The target was a DUF6036 domain-containing protein from Acidobacteriota.

Target sequence: MIDIVEELKVLLSQLDERQIDYALCGGLALAIYDRARATADIDLLILAESLPEVIEIAKSSGYTIRGLDMSFSNGVIEIRRVSKIDQKTRIVLSLDMLLVTPQIQEIWDSRVQADWEGGKLSVVSRQGLIALKMLSGRPQDLADISALAEDIDDAAH

Starting minibinder sequence: QSKKNIKRSLATAKVLLKQWDKNNGKNISPQMKQYFKEAYEMMKENGVKDEEILKRFREILKKL

The predicted pose of the binder on its target:
Amino acid sequence: MIDIVEELKVLLSQLDERQIDYALCGGLALAIYDRARATADIDLLILAESLPEVIEIAKSSGYTIRGLDMSFSNGVIEIRRVSKIDQKTRIVLSLDMLLVTPQIQEIWDSRVQADWEGGKLSVVSRQGLIALKMLSGRPQDLADISALAEDIDDAAH
Amino acid sequence: QSKKNIKRSLATAKVLLKQWDKNNGKNISPQMKQYFKEAYEMMKENGVKDEEILKRFREILKKL
């Protein structure tokens, strides 16, 4: 059985050791906010200049399969993907690196620290996660947006 | 309860409007029209009576 939490722990430990800034996003960020969905992907928001070093760190954890560069919303969303095949389960694991572009700079600047099983991590804010889903959204993402919006409204701050 | 459903519908609508305003109605995903349509339908179904927000949604849906 693949332990995505352990995969994340190893990756984040190496990023922290090299002082590489990041923000968790995507499905695992939903899990940090108690809105978990099943996911096999790790999604990290990173600065474009950090990309070569993050790729090297991912290689040391076996992410050696380079995906095609992906660009959405007229270049507002730029994703770089590396993957590995877990030898025990044969499941494909992916690391998606979302690059900070001018249009998502505010999302990057608003990243927060959160507690999790592995200590502390940097994660996009709830509002930032909503903004990302609206920029690159799929039909099922409205349910996630609604849940995050309700959490923000309940906080009333 | 219906009061909670109204609050959730309004919270969803407000974050959609906030993002729409921040982007000046540009760089919108292909799904954005569907999000606005569904959020509008949910507000109407749940009996939201805030005419200002409903009017904002109608105007945005005409543009999309």

All structures and effects described here were predicted by computation, and none was measured experimentally.

## Variant 1: M32Q and E38R

In the binder's second helix, Met32 lay against the target's Met134, and Glu38 against its Leu142. Predicted affinity improved with M32Q and E38R, and this variant became the current lead. Gln32 kept the packing and added a hydrogen bond to the Met134 backbone, while Arg38 still touched Leu142. The new bond may have helped, although the binder's Asn27 and Ser29 lost their contacts and neither mutation was tested alone.

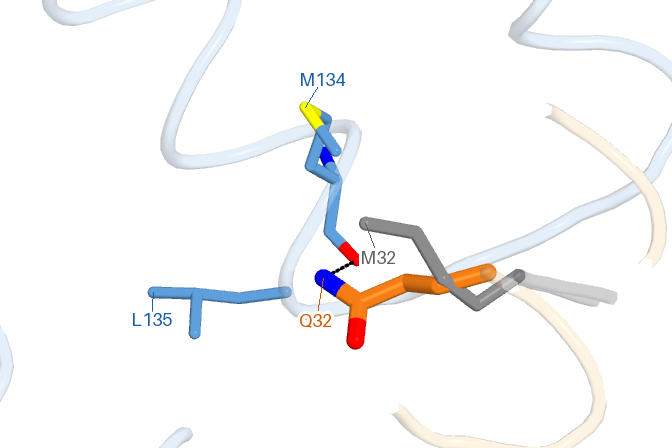
M32Q beside the target's Met134 and Leu135, with the old side chain gray, the new one orange and target residues blue. These views use one predicted model apiece and draw its polar contacts as dashes; the text goes by what most predictions agree on, which may be fewer bonds.

## Variant 2: K14R, K22A, Q32F and R38E

In the first helix, Lys14 grazed the target's Asp153 and Lys22 formed a salt bridge with its Glu106; Gln32 and Arg38 met Met134 and Leu142. In this variant, the binder's modelled hold was weaker. No reliable binding geometry emerged, but alanine could not have kept the salt bridge, nor phenylalanine a side-chain hydrogen bond.

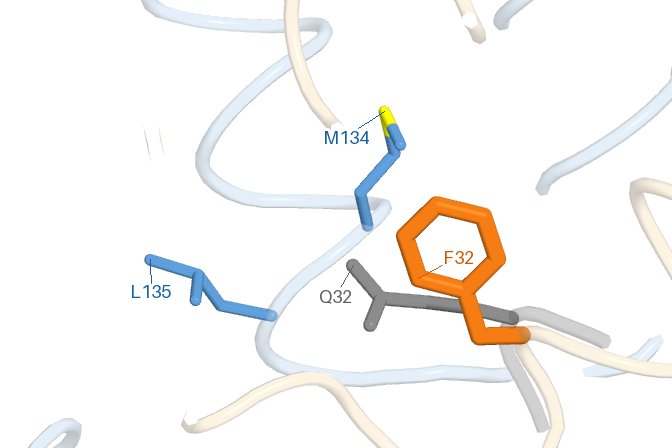
Q32F beside the target's Met134 and Leu135.

## Variant 3: R8Y and Y35R

The binder's Arg8 touched Ser146 and paired with Glu150. Its Tyr35 lay against Met134, Gly137, Arg138, Leu142 and Ile145, and hydrogen-bonded to the Arg138 backbone. The affinity prediction dropped sharply, and the binder's placement became uncertain. Losing either the charge pair or the broadly packed ring could have been responsible.

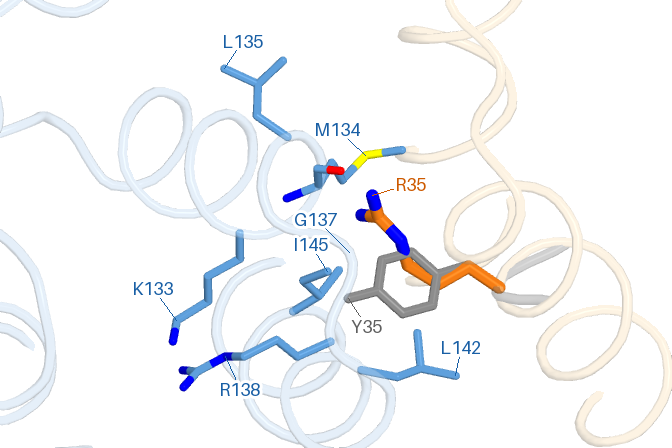
Y35R, overlaid on the lead's pose, near the target's Met134, Arg138, Leu142 and Ile145.

## Variant 4: A11L

Ala11, in the first helix, rested on the target's Ala149 and Asp153. For A11L, computed affinity fell relative to the current lead. Leucine also reached Glu150, and the binder's Lys7 and Thr12 found new partners, but Arg8, Thr12 and Val15 lost packing against Glu150, Ser146 and Ala149, respectively. The extra bulk probably unseated the helix.

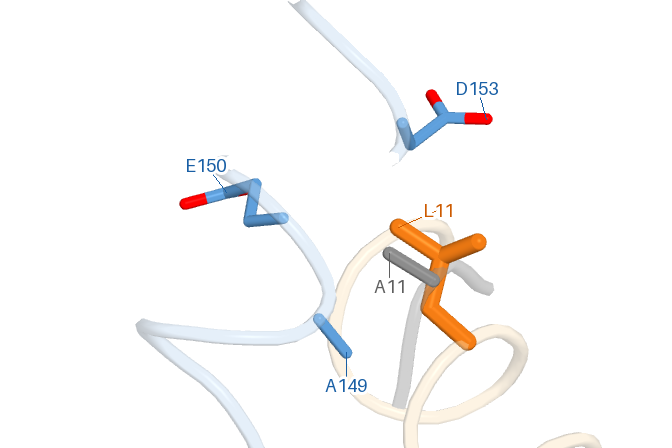
A11L beside the target's Ala149, Glu150 and Asp153.

## Variant 5: Q32D

The binder's Gln32 packed against Met134 and hydrogen-bonded to its backbone. With Q32D, predicted affinity worsened greatly, and no dependable pose was found. Aspartate is shorter, charged and normally unable to donate a hydrogen bond, so it was probably a poor partner for a backbone carbonyl.

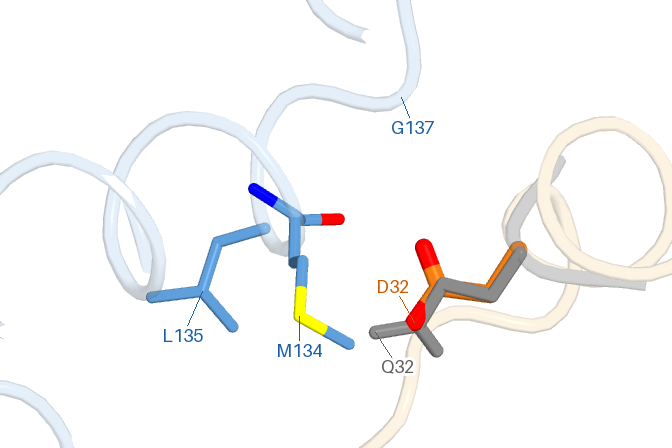
Q32D beside the target's Met134, Leu135 and Gly137.

## Variant 6: K7S and L16V

In the first helix, Lys7 formed a salt bridge with the target's Asp154, and Leu16 leaned on its Met134. This variant's modelled hold was much weaker, with no settled pose. Both side chains were shortened and may have fallen short of their partners.

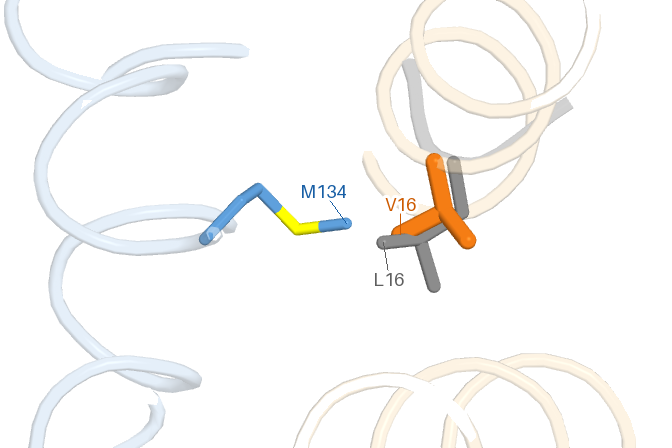
L16V beside the target's Met134.

## Variant 7: V15I and K22A

The binder's Val15 touched Ile130 and Ala149, while Lys22 paired with Glu106. The affinity prediction went down. Ile15 kept the same partners, whereas Ala22 made no lasting contact. The missing salt bridge was the likelier cause, although crowding by isoleucine could not be excluded.

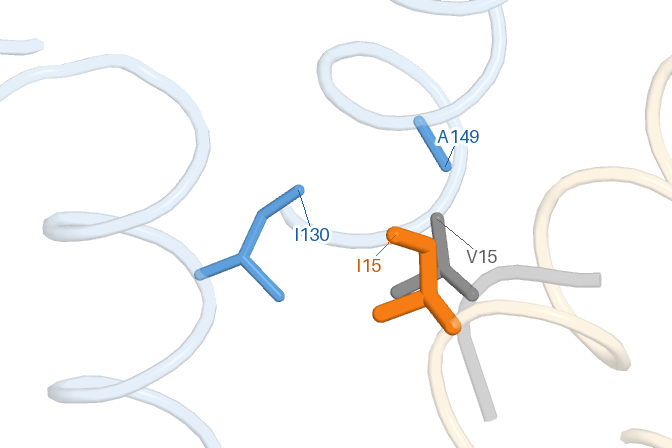
V15I beside the target's Ile130 and Ala149.

## Variant 8: K4E and Y35H

Lys4, early in the first helix, brushed the target's Glu150, and Tyr35 spanned the patch around its Arg138 and Leu142. Computed affinity fell far below that of the current lead, and the complex was poorly defined. Glutamate may have been repelled by Glu150, and histidine's smaller ring may have covered too little of the patch.

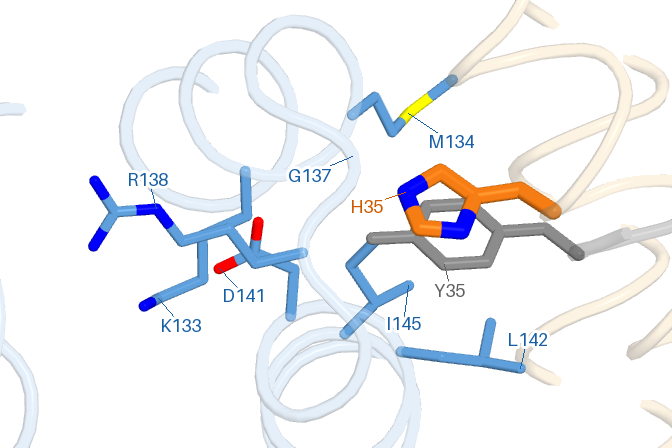
Y35H near the target's Met134, Arg138, Leu142 and Ile145.

## Variant 9: T12I and Q32D

The binder's Thr12 touched and hydrogen-bonded to Ser146, while Gln32 bonded to the Met134 backbone. Predicted affinity worsened markedly, without a trustworthy pose. Isoleucine lacks threonine's hydroxyl, but Q32D had been very costly alone, so little could be concluded about T12I.

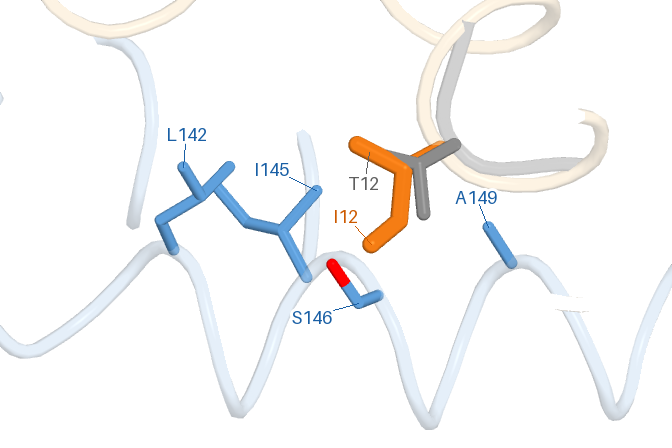
T12I, overlaid on the lead's pose, near the target's Leu142, Ile145, Ser146 and Ala149.

## Variant 10: Q19Y

Gln19, in the first helix, lay against the target's Met134. In the Q19Y variant, the modelled hold was stronger, making it the current lead. Tyrosine gained no new partner, but its flat ring may have covered the nonpolar methionine better than the amide had.

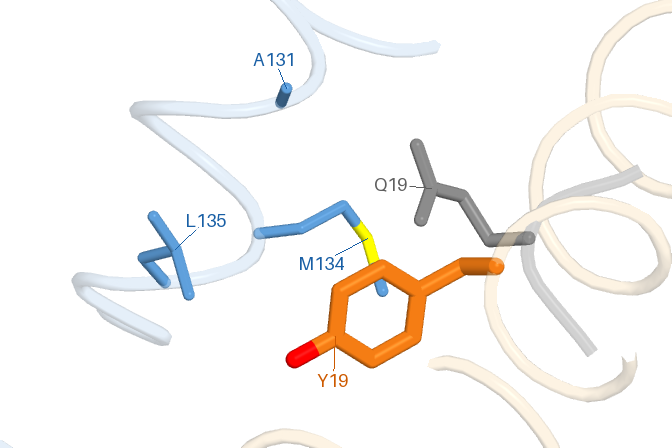
Q19Y beside the target's Ala131, Met134 and Leu135.

## Variant 11: A11L, L16F, Y19W and Y35R

The binder's Ala11 touched Ala149, Leu16 and Tyr19 touched Met134, and Tyr35 covered its broad patch. The affinity prediction declined. Leu11 again reached Glu150 and Asp153, Phe16 added Leu142, and Trp19 stayed on Met134. Arg35 of the binder hydrogen-bonded to the Lys133 and Met134 backbones but packed only against Gly137. The new contacts apparently could not offset the lost ring packing and the bulk at position 11.

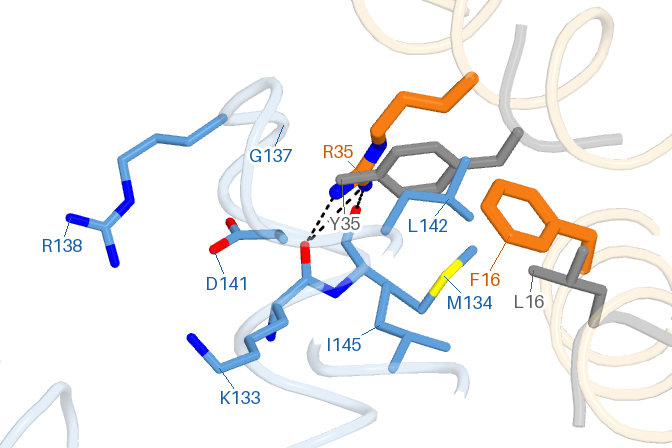
Y35R and L16F near the target's Lys133, Met134, Gly137 and Leu142.

## Variant 12: Y35F and K63L

The binder's Tyr35 combined extensive packing with a bond to the Arg138 backbone, while Lys63, in the third helix, had no regular target partner. Computed affinity fell steeply against the current lead, and the pose was unresolved. Phenylalanine retains the ring, so the missing hydroxyl was the likely culprit, though K63L may have contributed.

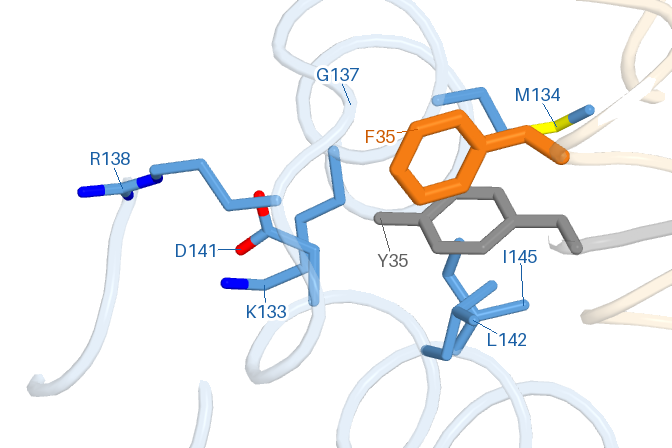
Y35F near the target's Met134, Arg138, Leu142 and Ile145.

## Variant 13: K7P and L16I

The binder's Lys7 paired with Asp154, and Leu16 rested on Met134. Predicted affinity worsened severely, leaving no credible pose. Proline removed the charge and could have distorted the first helix, while isoleucine's branching near the backbone may have fitted Met134 less well.

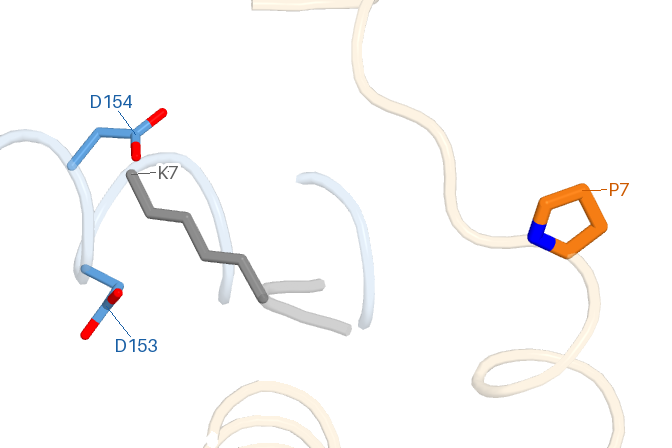
K7P, overlaid on the lead's pose, near the target's Asp153 and Asp154.

## Variant 14: K7L, Y19R, Q31N and Y35D

The binder's Lys7 met Asp154, Tyr19 met Met134, and Gln31 and Tyr35 lay on the loop containing Gly137. This variant's modelled hold was far weaker, and its placement was unreliable. A salt bridge and two aromatic rings were removed together, so the loss could not be assigned to one mutation.

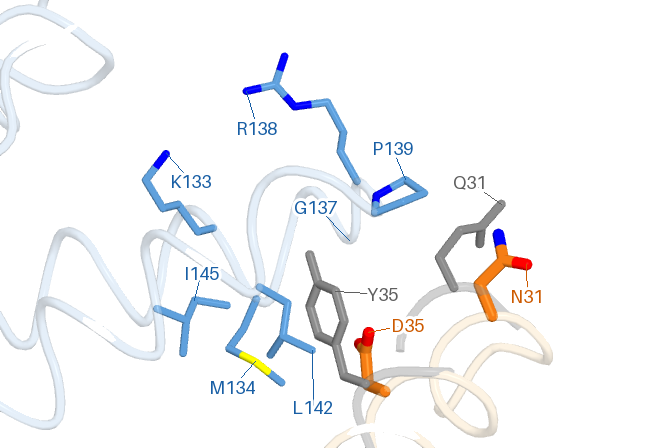
Y35D and Q31N, overlaid on the lead's pose, near the target's Gly137, Arg138, Pro139 and Leu142.

## Variant 15: S9A and Q31N

Ser9, in the first helix, had no persistent target contact; Gln31, in the second, touched the target's Gly137. The affinity prediction went up, and this variant became the current lead. Asn31 hydrogen-bonded to the Gly137 backbone and packed against Pro139, suggesting that the shorter amide suited this loop. Ala9 gained no partner but may have steadied its helix.

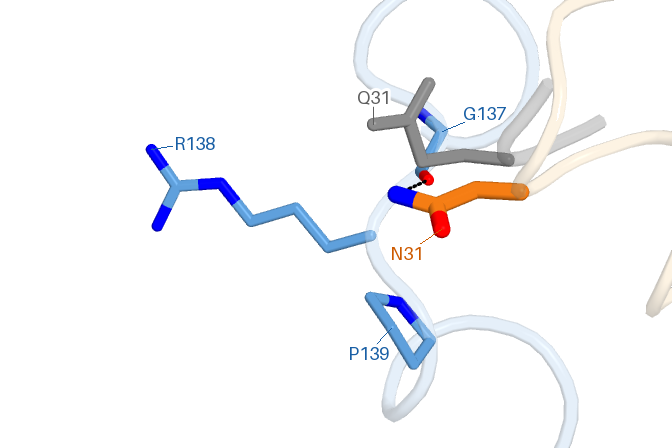
Q31N beside the target's Gly137, Arg138 and Pro139.

## Variant 16: A11W and V15R

The binder's Ala11 touched Ala149, and Val15 touched both Ala149 and Ile130. Computed affinity fell far below the current lead's, with no well-defined complex. Tryptophan probably crowded the site, as leucine seemed to, while arginine brought bulk and charge to a nonpolar surface.

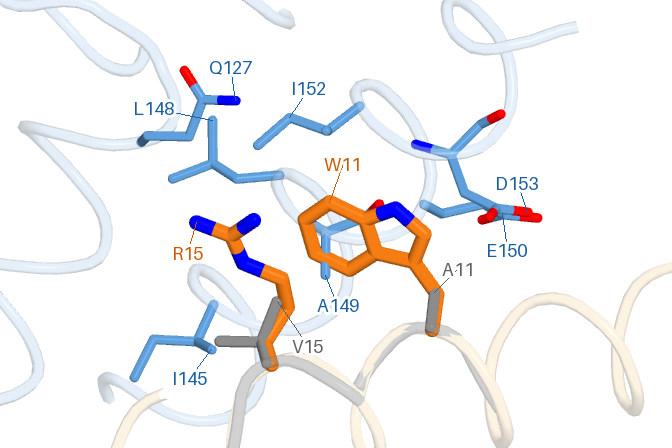
A11W and V15R, overlaid on the lead's pose, near the target's Ile145, Leu148, Ala149 and Asp153.

## Variant 17: Q1S, K4R, F36Y and I53V

The binder's Lys4 now packed against Glu150 and formed a salt bridge with it, whereas Gln1, Phe36 and Ile53 had no stable target contacts. Predicted affinity improved, making this variant the current lead. Arg4 kept both interactions despite lying near the like-charged Arg35 of the target. Tyr36 just reached Met134, and Ser1 and Val53 gained no partners. These contacts did not clearly explain the gain.

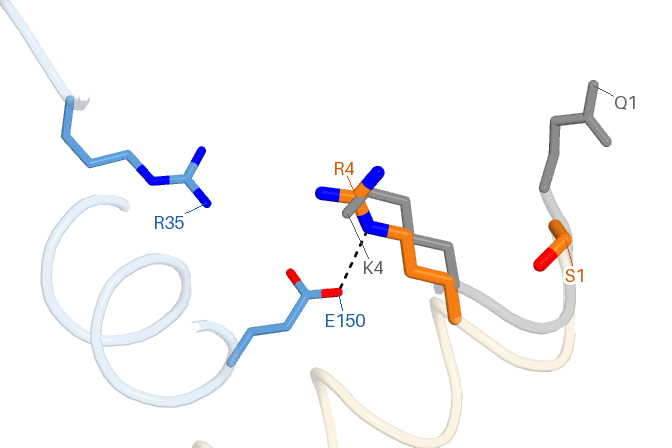
K4R and Q1S, with the target's Arg35 and Glu150.

## Variant 18: R8Y and L16Y

The binder's Arg8 touched Ser146 and paired with Glu150, while Leu16 lay on Met134. In this variant, the modelled hold was much weaker and the pose uncertain. Tyr8 could not supply the salt bridge, and Tyr16 may have been too bulky, so the lead was retained.

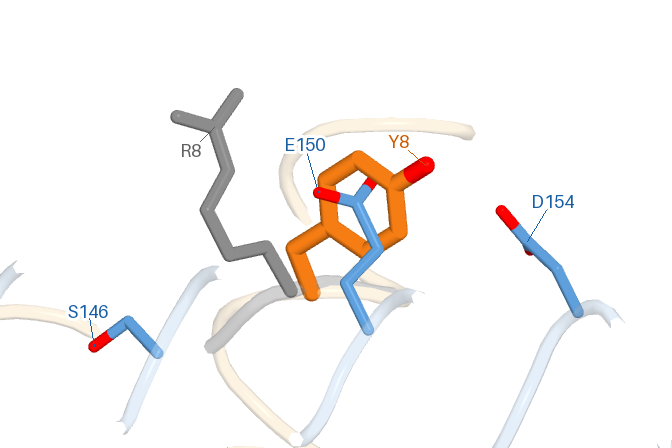
R8Y, overlaid on the lead's pose, near the target's Ser146, Glu150 and Asp154.

## The final design

Variant 17 was the best overall, with a confidently modelled interface and predicted binding far stronger than that of the starting design. It carried Q1S, K4R, S9A, Q19Y, Q31N, M32Q, F36Y, E38R and I53V.

Final sequence: SSKRNIKRALATAKVLLKYWDKNNGKNISPNQKQYYKRAYEMMKENGVKDEEVLKRFREILKKL

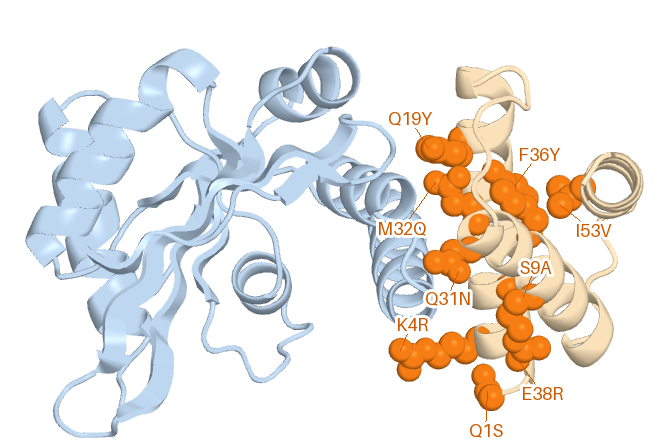
The final complex, with the target pale blue, the binder pale orange and side chains that differ from the start as orange spheres.

On the binder's first helix, the predictions favored positive side chains opposite the target's acids: Arg4 and Arg8 at Glu150, and Lys22 at Glu106. They favored a small Ala11 against Ala149, a hydroxyl-bearing Thr12 at Ser146, a compact Val15 at Ile130, and Leu16 and an aromatic Tyr19 against Met134. On the second helix, they favored hydrogen bonds to the target's backbone, from Asn31 to Gly137, Gln32 to Met134 and Tyr35 to Arg138, with the Tyr35 ring and Arg38 both lying on Leu142.

The clearest things to avoid, each tested alone, were leucine's bulk at binder position 11 and aspartate at 32. Every variant replacing Lys7, Arg8, Leu16, Lys22 or Tyr35 was also predicted to bind less well, although those mutations always came with others.